The binder covers a largely helical surface of its target, the dual adapter for phosphotyrosine and 3-phosphotyrosine and 3-phosphoinositide. Helices near the two ends of the target sequence present aromatic and aliphatic side chains, with polar residues alongside.

Target sequence: FWASLGAFLFQLGTKEGYLTKQGGLVKTWKTRWFTLHRNELKYFKDQMSPEPIRILDLTECSAVQFDYSQERVNCFCLVFPFRTFYLCAKTGVEADEWIKILRWKLSQIRKQLDQREGTIRSRSFIFK

The binder is a nanobody of 123 residues, starting as: QVQLVESGGGLVQAGGSLRLSCAASGAIDSIDAFTWFRQAPGKEREFVAAVAAFIDLTTYLPSVKGRFTISRDNAKNTVYLQMSSLKPEDTAVYYCGGVNLSRVTPSNLVNYWGQGTQVTVSS

Numbering runs sequentially along each chain and follows no antibody scheme. The nanobody makes contact through its framework and its loops CDR1, CDR2 and CDR3. Every structure and binding effect here is computed, not measured. Each round makes one swap in the reference, meaning the best design so far.

Round 1 puts threonine in place of the binder's Ser30, a CDR1 residue that grazes target Lys111. Does this do anything to predicted binding?

Prediction: Not really, it is neutral, and the starting design remains the reference. Thr30 hydrogen-bonds to Lys111 through its backbone, but the bond appears to add little.

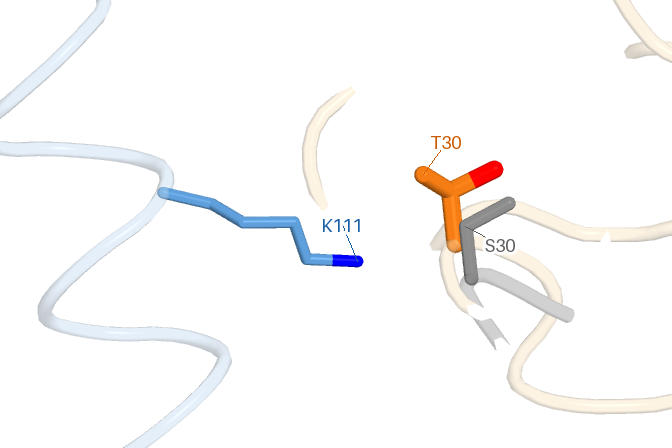
Threonine (orange) in place of Ser30 (gray), with target Lys111 (blue). These views use one predicted model apiece and draw its polar contacts as dashes; the discussion ignores those that don't recur across predictions.

Round 2 tries lysine in place of Leu101, which lies in CDR3 against target Leu9 and Trp104. Should this swap take priority when choosing binders to make?

Prediction: There is no particular reason, as modelled binding is about the same, and leucine stays. Lysine keeps both contacts and hydrogen-bonds to the Leu9 backbone. Its long hydrocarbon stem probably stands in for leucine.

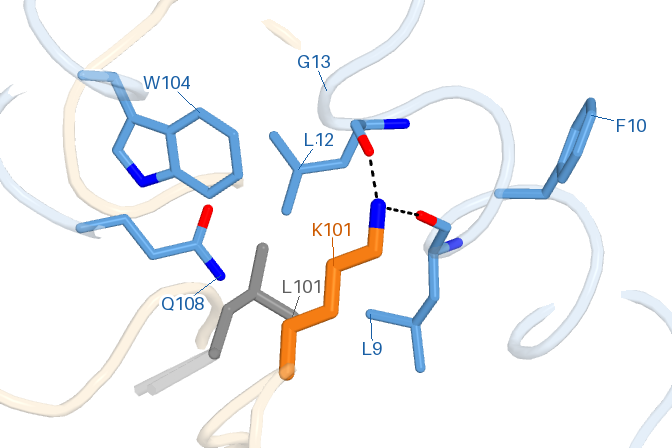
Lysine in place of Leu101, with target Leu9, Leu12, Trp104 and Gln108.

Round 3 sets asparagine in place of Thr59, a CDR2 residue resting on target Phe8. In which direction is affinity expected to shift?

Prediction: Neither, so the reference holds. Asparagine still meets Phe8 and hydrogen-bonds to the backbone of target Ser4. Binder Glu46 gains contact with target Phe1 while binder Thr35 loses target Leu5, and these changes may cancel out.

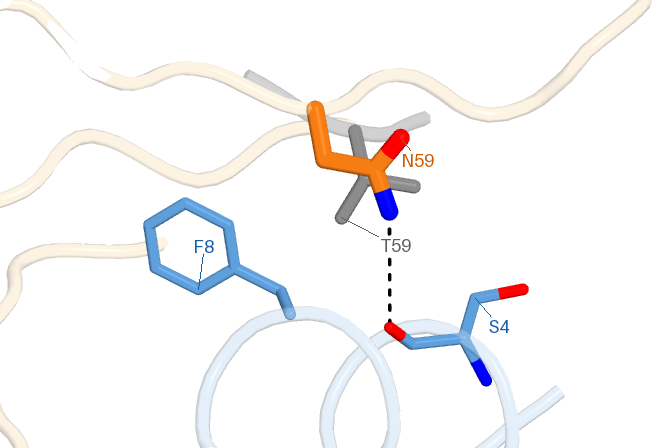
Asparagine in place of Thr59, with target Ser4 and Phe8.

Round 4 puts arginine in place of Leu57, which touches target Phe8, Gln11 and Leu12 from CDR2. Should this variant be considered a downgrade from the reference?

Prediction: No, it is a large upgrade and becomes the reference. Arginine keeps the Phe8 contact, hydrogen-bonds to the backbone of target Gln11 and Thr14, and forms a salt bridge with target Glu97. Its stem can cover a ring while its charged tip reaches polar partners. That seems to outweigh both the nearby positive charge of target Lys15 and a lost contact between binder Ile55 and Leu12.

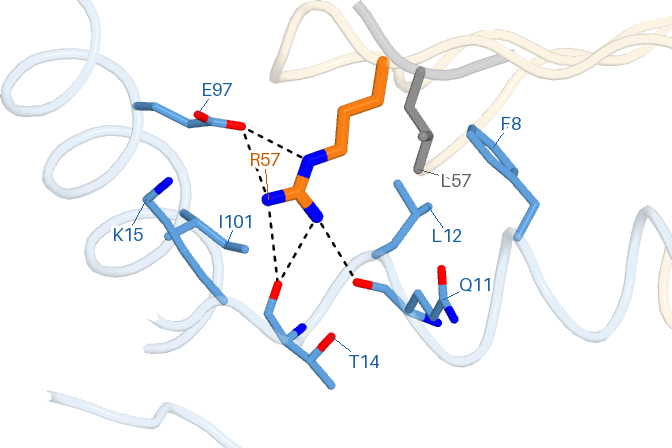
Arginine in place of Leu57, with target Phe8, Gln11, Thr14, Lys15 and Glu97.

Round 5 tests methionine in place of Ala33, a CDR1 residue only just in reach of target Phe8, Leu9 and Leu12. Does this affect computed binding at all?

Prediction: Yes, it weakens it greatly, and alanine stays. Methionine presses against target Leu5, Phe8 and Leu9, and binder Asp32 gains a salt bridge with target Lys111. However, binder Thr35 and Phe47 lose target Leu5 and Ser4, respectively, suggesting that the extra bulk disturbs the neighbouring fit.

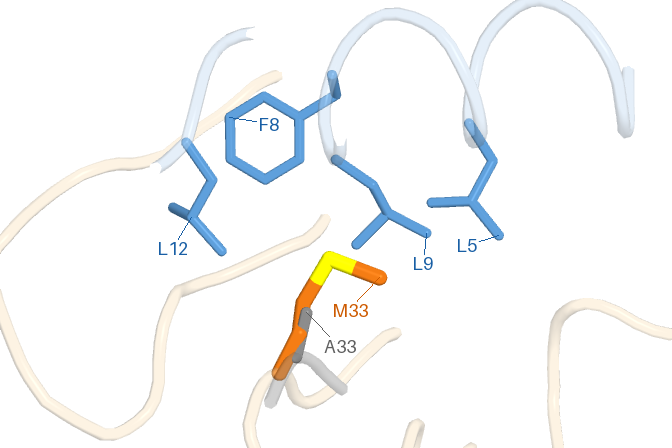
Methionine in place of Ala33, with target Leu5, Phe8, Leu9 and Leu12.

Round 6 has isoleucine in place of Leu109, which sits in CDR3 against target Trp2 and Leu5. Is this one worth prioritizing?

Prediction: Not especially, since expected binding hardly moves, and the reference is kept. Isoleucine touches the same residues, so either isomer seems to serve. Elsewhere, binder Ile55 picks up target Ile101 and binder Phe47 leaves target Ser4.

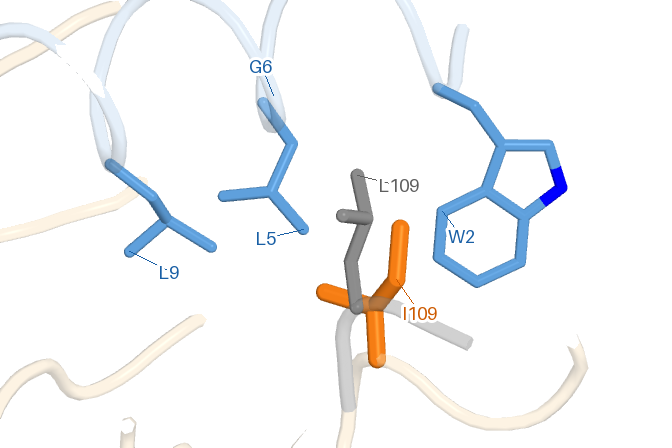
Isoleucine in place of Leu109, with target Trp2, Leu5, Gly6 and Leu9.

Round 7 puts tryptophan in place of Phe54, the CDR2 ring lying against target Leu12, Ile101 and Trp104. Which way does predicted affinity move?

Prediction: Downward, so phenylalanine is retained. Tryptophan keeps Leu12 and Trp104 but trades Ile101 for target Lys100. Binder Arg57 gains contact with Leu12 and loses its salt bridge to Glu97, perhaps because the larger ring shifts the loop.

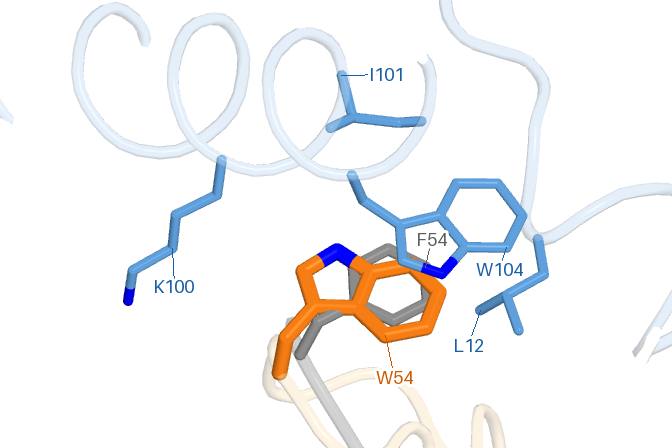
Tryptophan in place of Phe54, with target Leu12, Lys100, Ile101 and Trp104.

Round 8 tries leucine in place of Phe54, at the same junction of target Leu12, Ile101 and Trp104. Does this count as a downgrade?

Prediction: Yes, modelled binding falls, and the swap is dropped. Leucine reaches only Trp104, and the Arg57 salt bridge is again lost. Binder Ser30 and Asp32 gain polar bonds to target Lys111, and binder Ile55 meets Leu12, but these apparently cannot make up the difference.

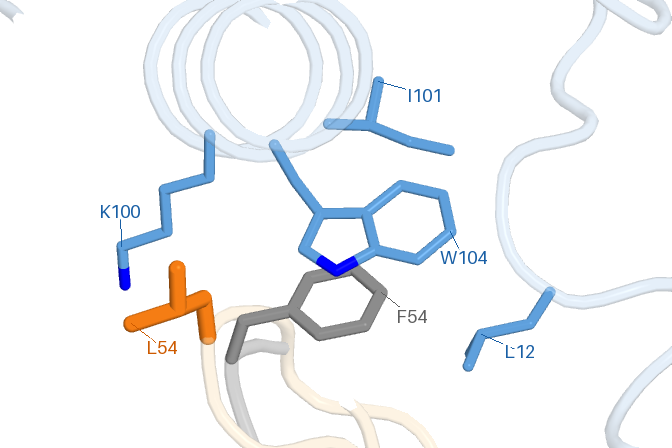
Leucine in place of Phe54, with target Leu12, Lys100, Ile101 and Trp104.

Round 9 sets a small, polar serine in place of Phe54, whose target partners are Leu12, Ile101 and Trp104. Does this do anything to modelled binding?

Prediction: Yes, it weakens it, and the reference stands. Serine touches only Trp104, and Arg57 loses Glu97. Binder Asp32 and Asp56 gain salt bridges to target Lys111 and Lys100, respectively, and binder Ile55 meets Ile101. Larger and smaller replacements alike suggest that phenylalanine both fits this patch and helps position Arg57.

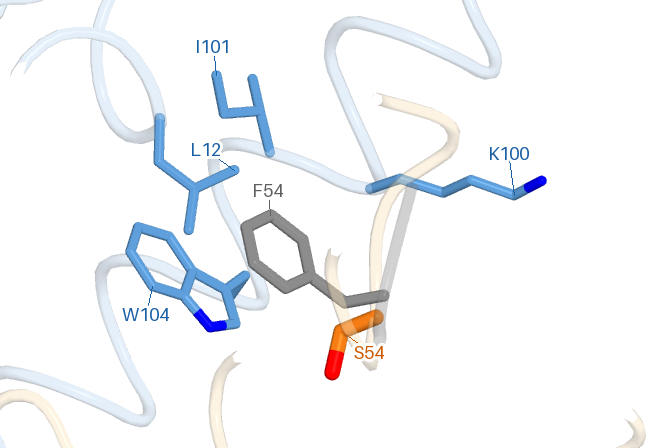
Serine in place of Phe54, with target Leu12, Lys100, Ile101 and Trp104.

Round 10 puts glycine in place of Leu101, the CDR3 side chain leaning on target Leu9 and Trp104. Should this variant be a priority to make?

Prediction: No, set it aside, because computed binding falls. Glycine gives up both contacts and merely brushes target Gln108. Binder Ile55 gains target Ile101, while binder Thr35 loses target Leu5. Given that lysine is tolerated, this position probably needs a side chain long enough to cover the patch.

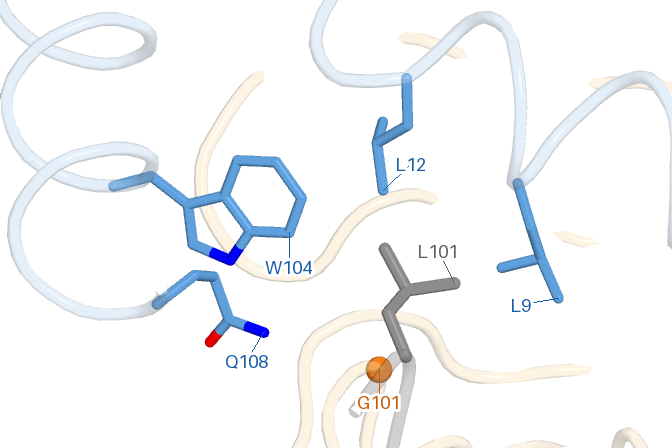
Glycine in place of Leu101, with target Leu9, Leu12, Trp104 and Gln108.

Round 11 tests phenylalanine in place of Arg57. This CDR2 arginine rests on target Phe8, bonds to the target backbone at Gln11 and Thr14, and pairs with Glu97 near Lys15. In which direction does expected affinity go?

Prediction: Steeply downward, so arginine stays. Phenylalanine touches Phe8, Gln11 and Leu12, much as the original leucine does, but cannot supply the hydrogen bonds or salt bridge. Their loss is the likely cause, though binder Phe47 also parts from target Phe1.

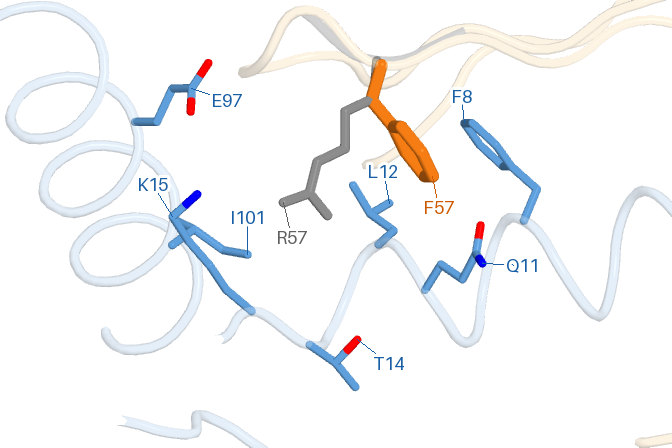
Phenylalanine in place of Arg57, with target Phe8, Gln11, Leu12 and Glu97.

Round 12 has valine in place of Arg57, which links CDR2 to target Phe8, Gln11, Thr14 and Glu97. Is this variant a downgrade from the reference?

Prediction: Yes, a large one, and it is discarded. Valine keeps only the Phe8 contact. Leucine, phenylalanine and valine all trail arginine by far, which points to its polar tip as the advantage.

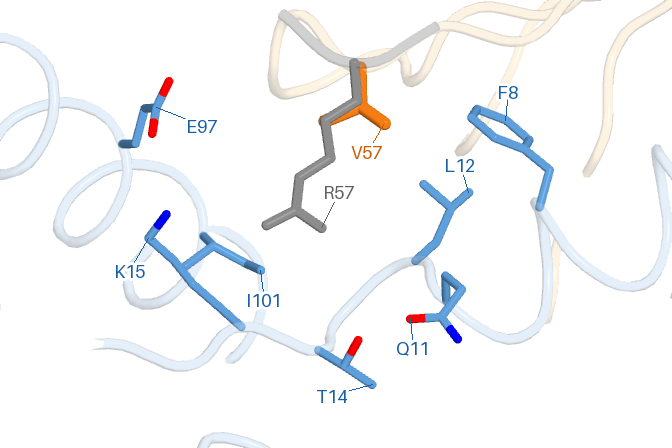
Valine in place of Arg57, with target Phe8, Gln11, Thr14 and Glu97.

Round 13 puts arginine in place of Thr35, a CDR1 residue in contact with target Leu5. Does predicted binding change at all?

Prediction: Yes, it weakens sharply, and threonine is kept. The variant cannot be placed reliably on the target, so its contacts are unknown. A long, charged side chain may simply be hard to accommodate against this hydrophobic stretch.

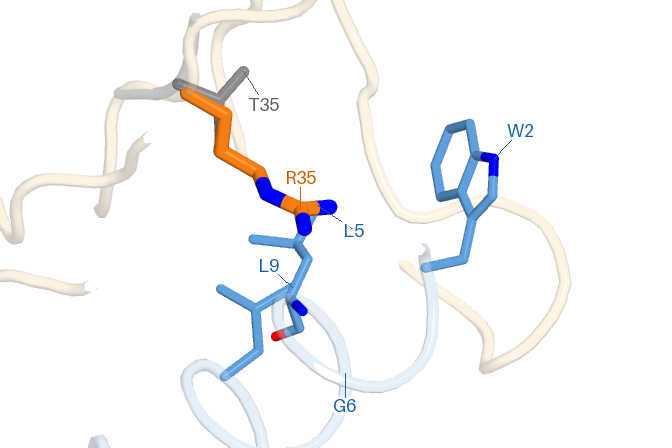
Arginine in place of Thr35, overlaid on the reference's pose, with target Trp2, Leu5, Gly6 and Leu9.

Round 14 tries leucine in place of Ser102, a CDR3 residue that only skims target Gln108 in the reference. Does this swap deserve priority?

Prediction: Yes, computed binding rises, and this variant, which also carries Arg57, becomes the reference. Leucine lies against target Gln108, Lys111 and Gln112, and binder Ile55 gains target Ile101. Glutamine and lysine have polar tips but hydrocarbon stems, which plausibly give leucine a surface to settle on.

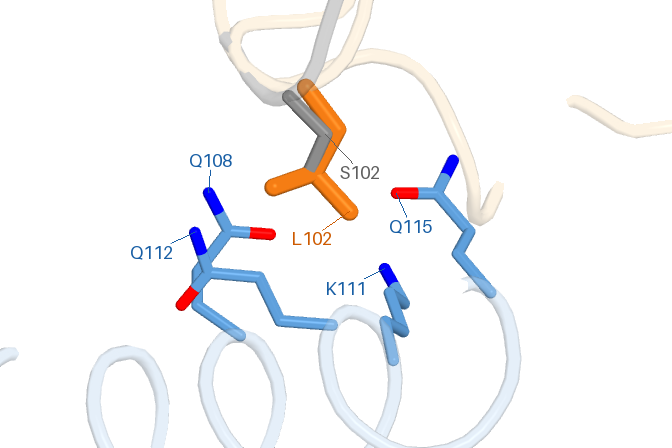
Leucine in place of Ser102, with target Gln108, Lys111, Gln112 and Gln115.

Round 15 sets asparagine in place of Val51, a CDR2 residue in faint contact with target Phe8. Which way does modelled affinity shift?

Prediction: Neither way to any real extent, so valine remains. Asparagine is just as marginal a neighbour of Phe8, suggesting that this side chain contributes little to the interface.

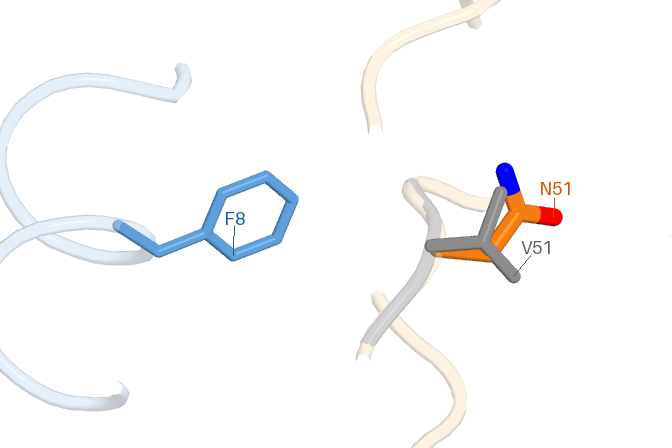
Asparagine in place of Val51, with target Phe8.

Round 16 puts phenylalanine in place of Ala52, which sits in CDR2 against target Leu12. Should this be considered a downgrade?

Prediction: Yes, a severe one, and the reference is unchanged. The ring touches target Phe8, Leu9 and Leu12, and binder Leu109 gains Leu9. However, binder Phe54 moves from target Ile101 to Lys100, and Arg57 loses its Phe8 contact and its bond to the Gln11 backbone. The added bulk probably displaces these neighbours.

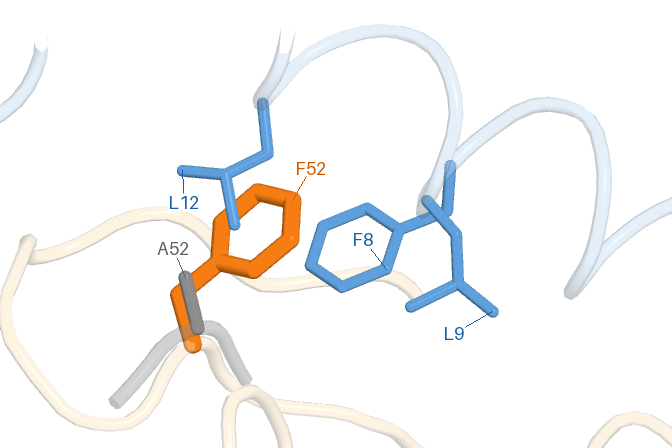
Phenylalanine in place of Ala52, with target Phe8, Leu9 and Leu12.

The best design overall carries arginine in place of Leu57 and leucine in place of Ser102. It is predicted to bind far better than the start, and its interface is modelled with confidence.

Final sequence: QVQLVESGGGLVQAGGSLRLSCAASGAIDSIDAFTWFRQAPGKEREFVAAVAAFIDRTTYLPSVKGRFTISRDNAKNTVYLQMSSLKPEDTAVYYCGGVNLLRVTPSNLVNYWGQGTQVTVSS

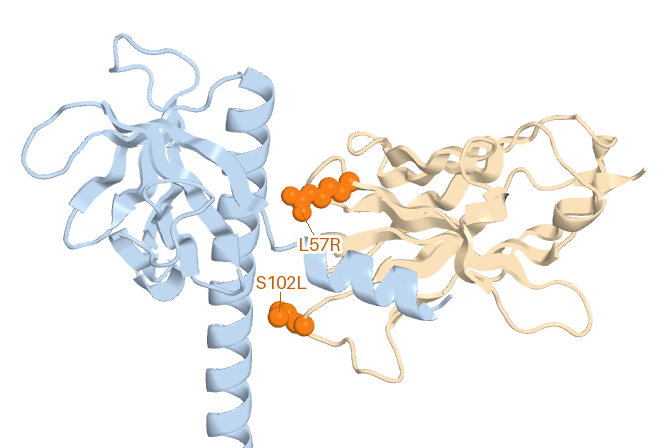
The final complex, with the target pale blue, the binder pale orange, and binder Arg57 and Leu102 as orange spheres.

Against this target, the predictions favor a close hydrophobic fit with a polar anchor. In CDR2, that means arginine at 57, reaching the target's backbone and Glu97, and phenylalanine at 54, spanning target Leu12, Ile101 and Trp104. In CDR3, they favor leucine at 102 and accept leucine or lysine at 101 and leucine or isoleucine at 109. The binder's framework residues Phe37 and Phe47 also cover target Leu5, though no swap tests them.

The predictions argue against bulk at binder positions 33 and 52, arginine at 35, glycine at 101, nonpolar residues at 57 and resizing the side chain at 54. New contacts alone do not ensure a predicted gain, especially when they come at the expense of those made by Phe54 and Arg57.